# Mutating a minibinder against a DUF3237 protein

The target is a DUF3237 domain-containing protein from Phocaeicola. The binding site consists mostly of strands, with adjoining loops, and mixes hydrophobic and polar side chains. The binder has 86 residues and meets this surface with its second and third helices.

Target sequence: MKEILTLIIFISNVFQVENDSVLVNMANFSGYAEGEYFKGDILPGAVDTQTVLPGGSTHLSARYMLKGIDQNEDSCHIYINNEVTSDTPKGYTQPTIVTDSRLLSSLITGKLVGKMDTTGGGFKIRIFVSGK

Starting binder: GFAEKAARFLELLKKARSAEEVAELEEVFIEAATAWMAEIYELFEELRSSEGDPELVEEKARQLRQLIRDMKEVQREFEEKKRRLQ

Here is the predicted structure of the unmutated complex.
């Protein structure tokens, strides 16, 4: 697998609502991205929406926009929806990316996977292109 | 874990007397918030593993609610202190 992005995440506000059918937690966050291919900031409005249903079915969806520069020094945006569902393998996330960077688009040659990394004294999400 | 790091953060926050001292606590808050996120994700993994066991799901959901409530309190204390010392 080839790492294409590292996201450094800082939680800000947390909101919760619950009834007999569902618990929903929304965590706003800020941060930035770094790495060989892209550097930039997480734009306002980033949120991880976390849902728990009766019976234990869960869904996480972190949706956010990055603004920055790619390796060709071109300004670009990256939209990310990083999800966890009941079918997601343990320790992984399933990101979807949309970007206007031709460089980054050329790097995305396969399925994307994300992985949480807390070993470096912060909360990071590393995004990889899975090989065939 | 989060409980220990949050307690340390709140202790230092109580002692801070200036906006500069409060700003110096950002790294300590980040350590607590990082631990919080790790525990949240762990609880979500446990909830997924508990699917079909209502008693265990409720136990993990209760832990999740408490963890969220504790973080909201830490954030509230931090923002209140910042506001008072502006």
């Amino acid at each position: 697998m080839k790492e294409i992005l590292t996201l450094i995440i800082f939680i800000s506000n947390v909101f919760q609502v619950e009834n007999d059918s569902v618990l929903v937690n929304m965590a706003n966050f800020s941060g930035y991205a770094e790495g060989e291919y892209f550097k930039g900031d997480i734009l306002p409005g980033a949120v991880d929406t976390q849902t728990v249903l009766p019976g234990g079915s869960t869904h996480l969806s972190a949706r956010y926009m990055l603004k920055g520069i790619d390796q060709n020094e071109d300004s670009c945006h990256i939209y990310i929806n990083n999800e966890v569902t009941s079918d997601t393998p343990k320790g992984y996330t399933q990101p979807t990316i949309v970007t206007d960077s031709r460089l980054l688009s050329s790097l995305i040659t396969g399925k994307l996977v994300g992985k949480m990394d807390t070993t470096g004294g912060g909360f990071k999400i590393r995004i990889f292109v899975s090989g065939k | 874990g989060f409980a220990e790091k949050a307690a340390r953060f709140l202790e230092l926050l109580k002692k801070a007397r200036s906006a500069e001292e409060v700003a110096e606590l950002e790294e300590v808050f980040i350590e607590a918030a990082t631990a919080w996120m790790a525990e949240i994700y762990e609880l979500f993994e446990e909830l997924r593993s508990s699917e079909g066991d209502p008693e265990l799901v409720e136990e993990k959901a209760r832990q999740l609610r408490q963890l969220i409530r504790d973080m909201k309190e830490v954030q509230r204390e931090f923002e209140e202190k910042k506001r008072r010392l502006q």

All structures and binding effects here are computed predictions, not experimental measurements. Each round makes one mutation in the current lead, the best binder so far, and is judged against it.

## Round 1: L to I at position 47

Following L to I at position 47, the binder is predicted to bind far more strongly. In helix 2, leucine packs against target V52 and T58, whereas isoleucine only grazes target G56. The pose shifts, bringing binder A33 onto target I11 and binder M37 onto target D48, while some other contacts lapse. The gain probably comes from this reseating. The mutant becomes the current lead.

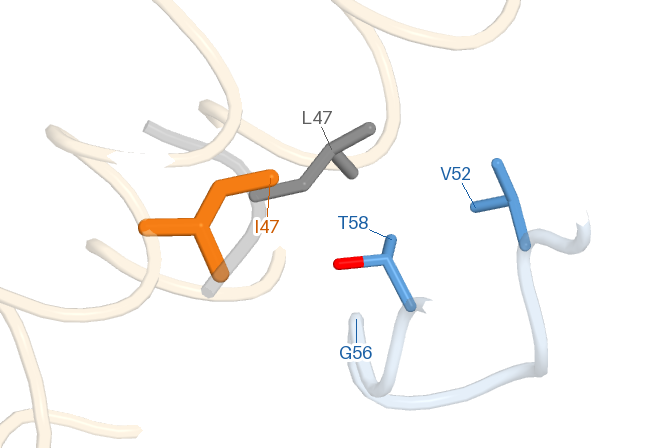
L to I at position 47 near target V52, G56 and T58, with the old side chain gray, the new one orange and target residues blue. In every panel, a dashed line is a polar contact in that particular model; some don't hold up in repeat predictions, and the text doesn't count them.

## Round 2: E to R at position 51

The binding outlook for E to R at position 51 is likely negative. This loop glutamate has no stable target contact, and arginine adds a salt bridge to target D87. The contacts do not explain the decline, though an exposed salt bridge often earns little. E51 stays.

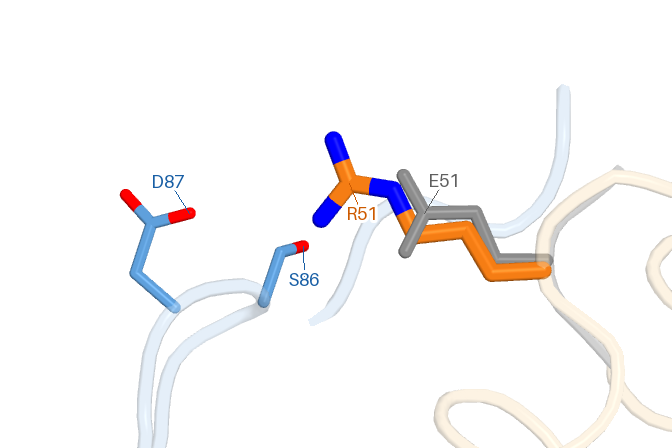
E to R at position 51, with target S86 and D87.

## Round 3: I to L at position 68

The thing to know about I to L at position 68 is that predicted binding hardly changes. Leucine loses the packing on target Q16, but keeps the backbone hydrogen bond to it and still rests on target L23 and N25. Either isomer seems to suit this helix 3 position. The current lead keeps I68.

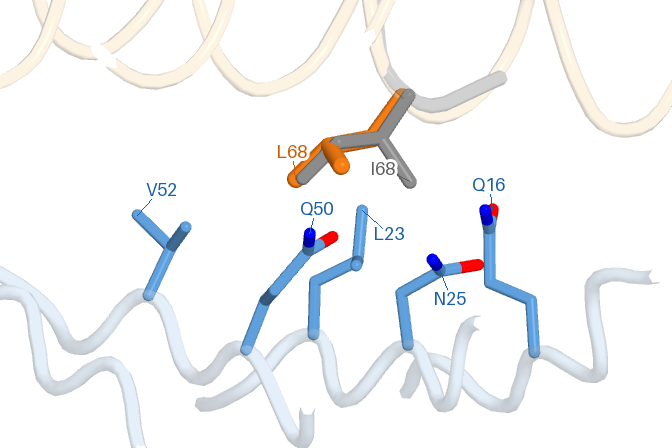
I to L at position 68, with target Q16, L23, N25, Q50 and V52.

## Round 4: M to L at position 71

For modelled binding, M to L at position 71 is beneficial. Both side chains reach from helix 3 to target V14, so the contacts alone give no reason. Leucine may cover the same hydrophobic spot while giving up less flexibility than methionine. L71 joins I47 in the current lead.

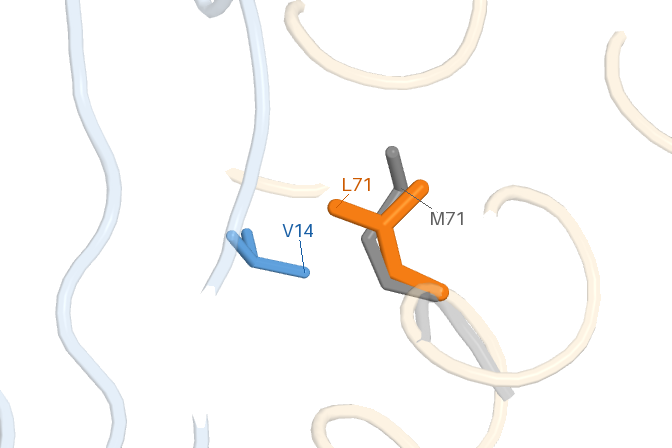
M to L at position 71, with target V14.

## Round 5: I to H at position 30

With I to H at position 30 in place, the binder is expected to bind far worse. Isoleucine in helix 2 lies against target F10. Histidine instead touches target S12 and hydrogen-bonds to the backbone of target I11, while binder T34 loses its own bond there. Trading away hydrophobic packing for a replacement hydrogen bond appears costly, and I30 remains.

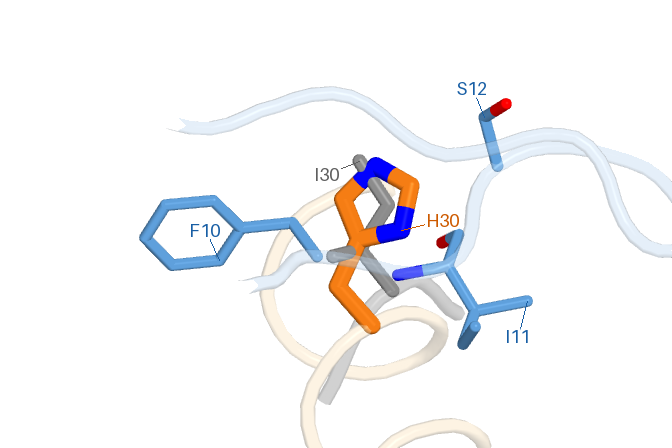
I to H at position 30, with target F10, I11 and S12.

## Round 6: Y to R at position 41

After Y to R at position 41, predicted binding is much weaker. From helix 2, tyrosine hydrogen-bonds to target D48 and nestles against target L60, M116 and F123. Arginine forms a salt bridge with D48 but loses F123. This largely hydrophobic patch probably prefers a ring with a polar tip to a partly buried charge. Y41 is retained.

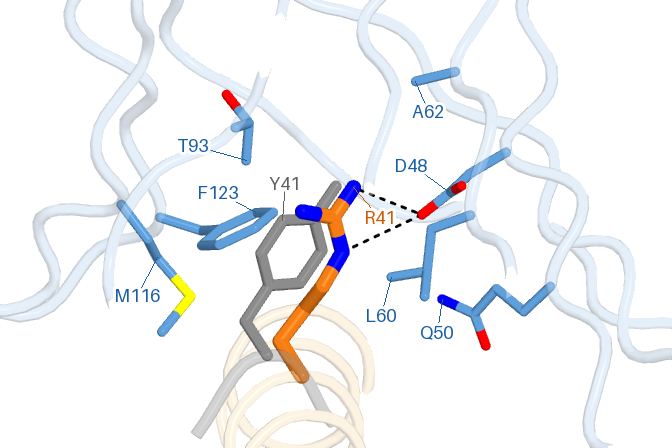
Y to R at position 41, with target D48, L60, M116 and F123 among the residues shown.

## Round 7: L to V at position 71

For L to V at position 71, the binding outlook is likely negative. Valine still contacts target V14, as methionine and leucine do, but binder R65 comes off target V52. Being shorter and less comfortable in a helix, valine may fit less snugly. Leucine, the best of the three, stays.

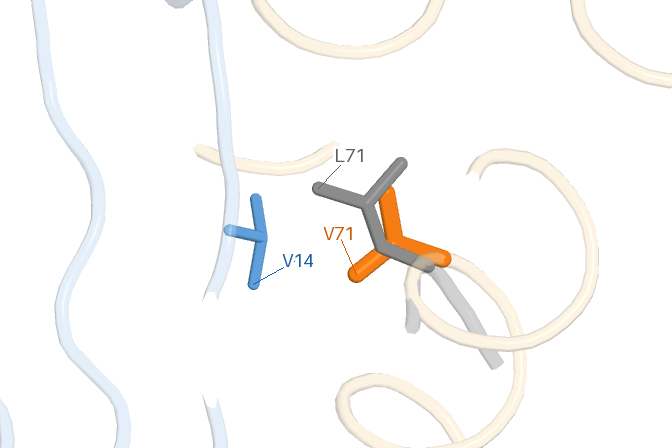
L to V at position 71, with target V14.

## Round 8: A to K at position 38

The main point about A to K at position 38 is that it weakens the predicted interaction. Alanine in helix 2 just brushes target M116, T118 and F123, while lysine packs on the first two. The added contact may not repay placing a long, charged side chain beside hydrophobic ones. A38 is kept.

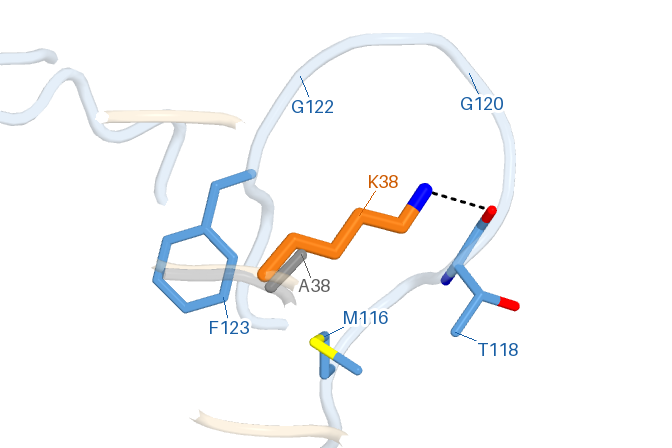
A to K at position 38, with target M116, T118, G120, G122 and F123.

## Round 9: R to I at position 48

For computed binding, R to I at position 48 is essentially inconsequential. Arginine in helix 2 leans on target V84 and T88 and hydrogen-bonds to the backbone of target T88 and Y92. Isoleucine only skims this region, so those bonds apparently contribute little net benefit. The current lead is unchanged.

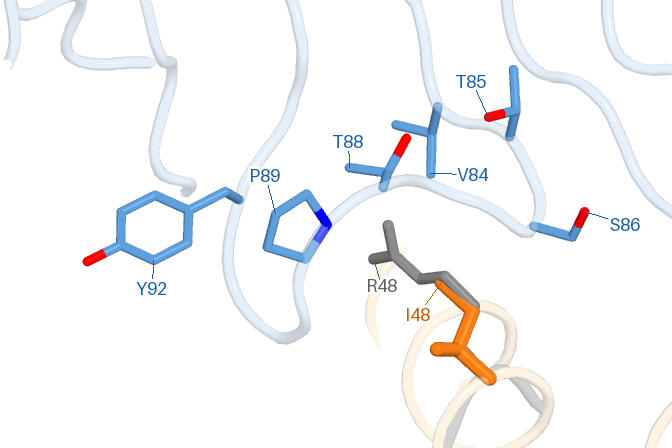
R to I at position 48, with target V84, T85, S86, T88, P89 and Y92.

## Round 10: E to H at position 58

Carrying E to H at position 58, the binder is expected to bind much worse. Glutamate in helix 3 hydrogen-bonds to the backbone of target G55, while histidine merely grazes target P54. That bond also disappears in round 3 without penalty, so its loss is unlikely to be the whole explanation. E58 stays.

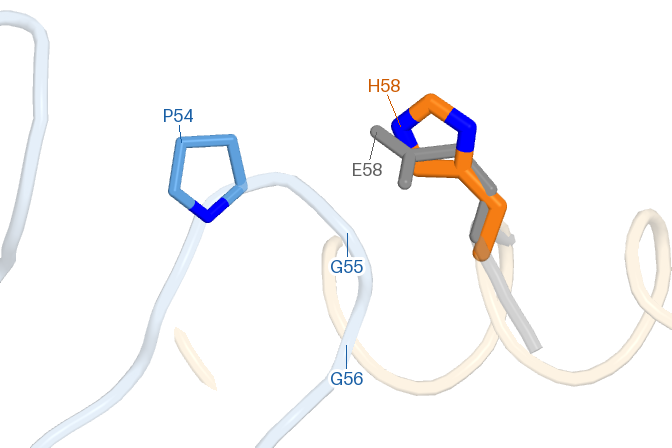
E to H at position 58, with target P54, G55 and G56.

## Round 11: R to H at position 69

Following R to H at position 69, modelled binding is far weaker. Arginine in helix 3 forms a salt bridge with target E18. Histidine, shorter and mostly uncharged, makes only slight contact with target Q16. Binder R65 takes over the pairing with E18, apparently without compensating. R69 remains.

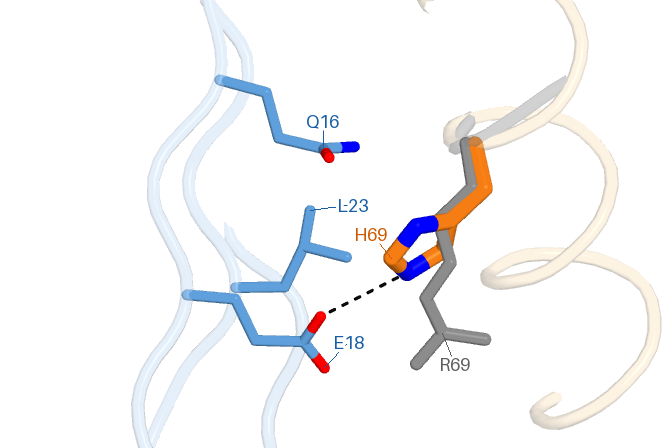
R to H at position 69, with target Q16, E18 and L23.

## Round 12: R to M at position 69

The predicted outlook for R to M at position 69 is strongly negative. Methionine is long and flexible but cannot form the salt bridge, and it scarcely reaches target Q16 and E18. Binder R65 again steps in. Length without charge seems insufficient, and the mutation is dropped.

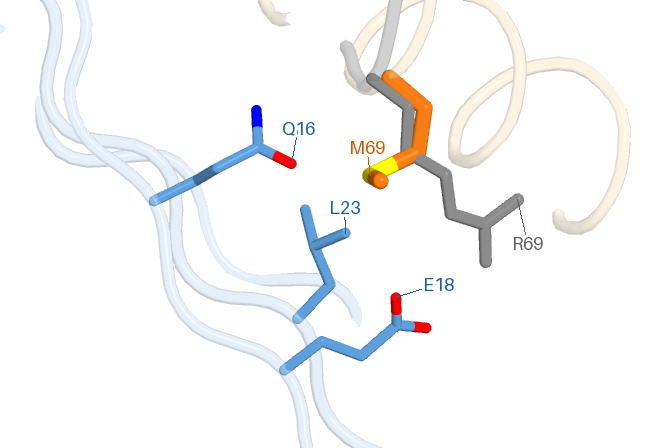
R to M at position 69, with target Q16, E18 and L23.

## Round 13: E to Q at position 26

What matters about E to Q at position 26 is that it greatly weakens the predicted interaction. Glutamate in helix 2 only brushes target S12, and glutamine has no lasting contact, which hardly explains so large a drop. The effect may be indirect, since binder T34 loses its bond to target I11 and binder W36 leaves target A27. E26 is retained.

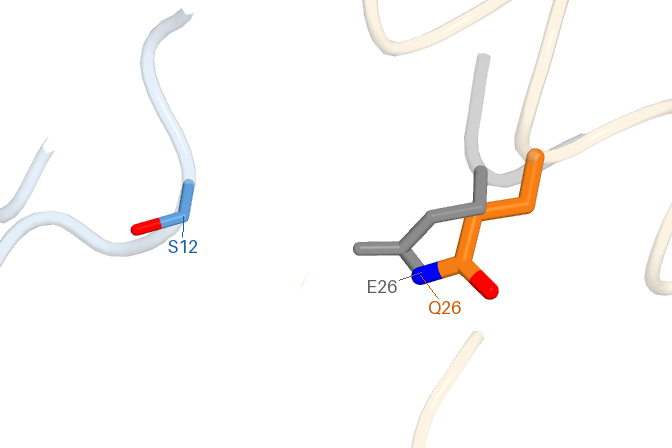
E to Q at position 26, with target S12.

## Round 14: E to Q at position 42

For predicted binding, E to Q at position 42 makes little difference. Both side chains sit in helix 2 at the fringe of target M116, so the charge seems dispensable here. The current lead keeps E42.

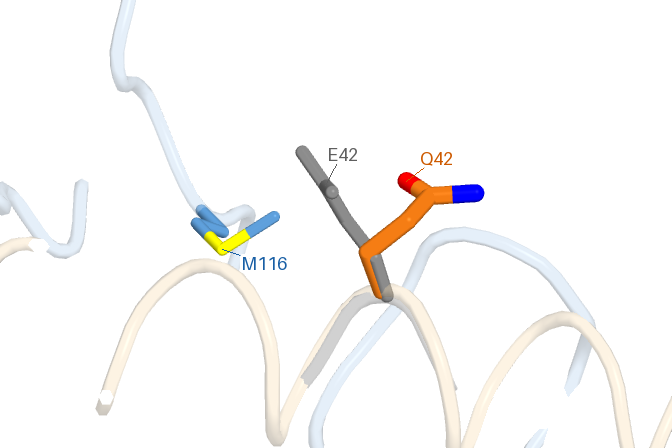
E to Q at position 42, with target M116.

## Round 15: R to Q at position 69

With R to Q at position 69, the binder is expected to bind far worse. Glutamine can donate hydrogen bonds, yet it replaces the salt bridge to target E18 with no stable contact. Together with histidine and methionine, this suggests the position needs both reach and positive charge. R69 stays.

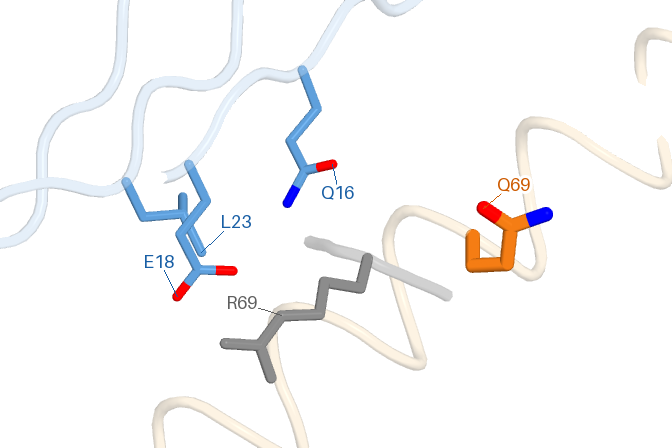
R to Q at position 69, with target Q16, E18 and L23.

## Round 16: A to I at position 33

After A to I at position 33, computed binding is much weaker. Both residues pack from helix 2 onto target I11, but with isoleucine, binder I30, W36 and M37 lose target F10, A27 and D48, respectively. The extra bulk probably props the helix away from the surface. A33 is kept.

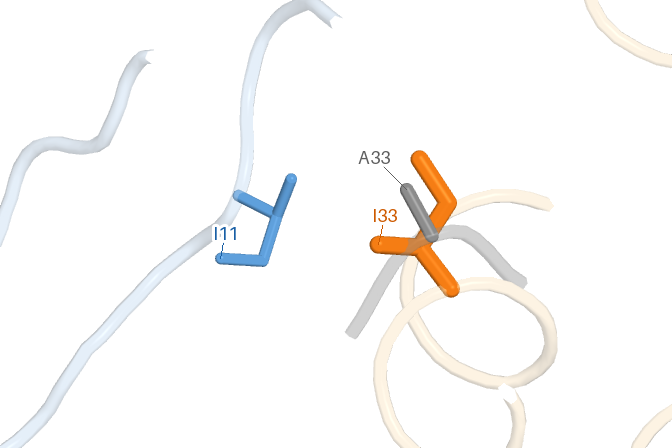
A to I at position 33, with target I11.

## Round 17: F to Y at position 44

The binding outlook for F to Y at position 44 is likely positive. Phenylalanine in helix 2 packs on target T58 and L60. Tyrosine keeps T58, exchanges L60 for target V84 and hydrogen-bonds to the backbone of target T58 and S86. Its hydroxyl probably anchors the ring while preserving aromatic packing. Y44 enters the current lead.

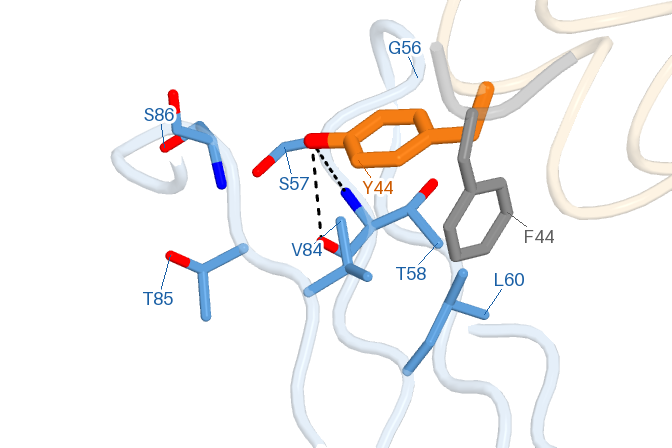
F to Y at position 44, with target T58, L60, V84 and S86 among the residues shown.

## Round 18: I to L at position 47

The thing to know about I to L at position 47 is that it sharply weakens the predicted interaction. Where isoleucine grazes target G56, leucine regains target V52 and the pose shifts. Binder A33 and T34 lose their contacts with target I11, and binder W36 leaves target A27. As in round 1, isoleucine seems to allow better seating overall, and it stays.

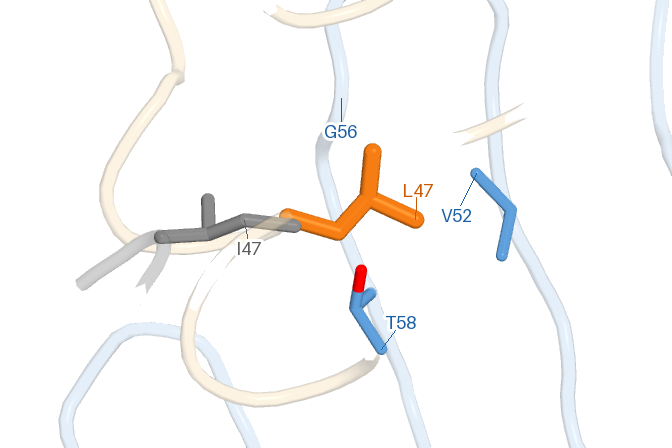
I to L at position 47, with target V52, G56 and T58.

## The final design

The best design comes from round 17 and carries L to I at position 47, M to L at position 71 and F to Y at position 44. It is predicted to bind far better than the starting binder, with a confidently modelled interface.

Final binder: GFAEKAARFLELLKKARSAEEVAELEEVFIEAATAWMAEIYELYEEIRSSEGDPELVEEKARQLRQLIRDLKEVQREFEEKKRRLQ

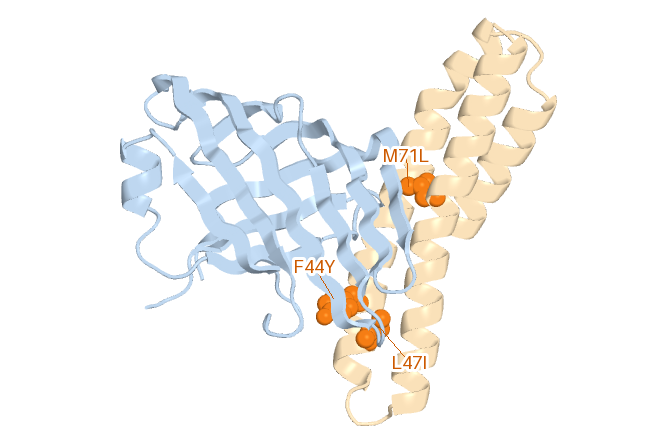
The final complex, with the target pale blue, the binder pale orange and side chains that differ from the start as orange spheres.

## What this target wants from a binder

Along binder helix 2, the predictions favor hydrophobic I30 against target F10 and small residues at 33 and 38, beside target I11 and F123. They favor tyrosines that both pack and hydrogen-bond: Y41 with target D48 and the L60, M116 and F123 patch, and Y44 with target T58, V84 and S86. Isoleucine is preferred at 47, apparently for the pose it permits. Binder T34, W36 and M37 also line the interface but are untested.

On binder helix 3, the predictions favor R69 opposite target E18 and leucine at 71. Glutamate is preferred at binder positions 26, 51 and 58, for less clear reasons, while 42, 48 and 68 tolerate the substitutions tried.

The modelled results argue against bulk at binder position 33, positive charge at 38 or 41, histidine at 30 and a neutral residue at 69. A new contact appears worthwhile only when it suits its surroundings and leaves the rest of the binder well seated.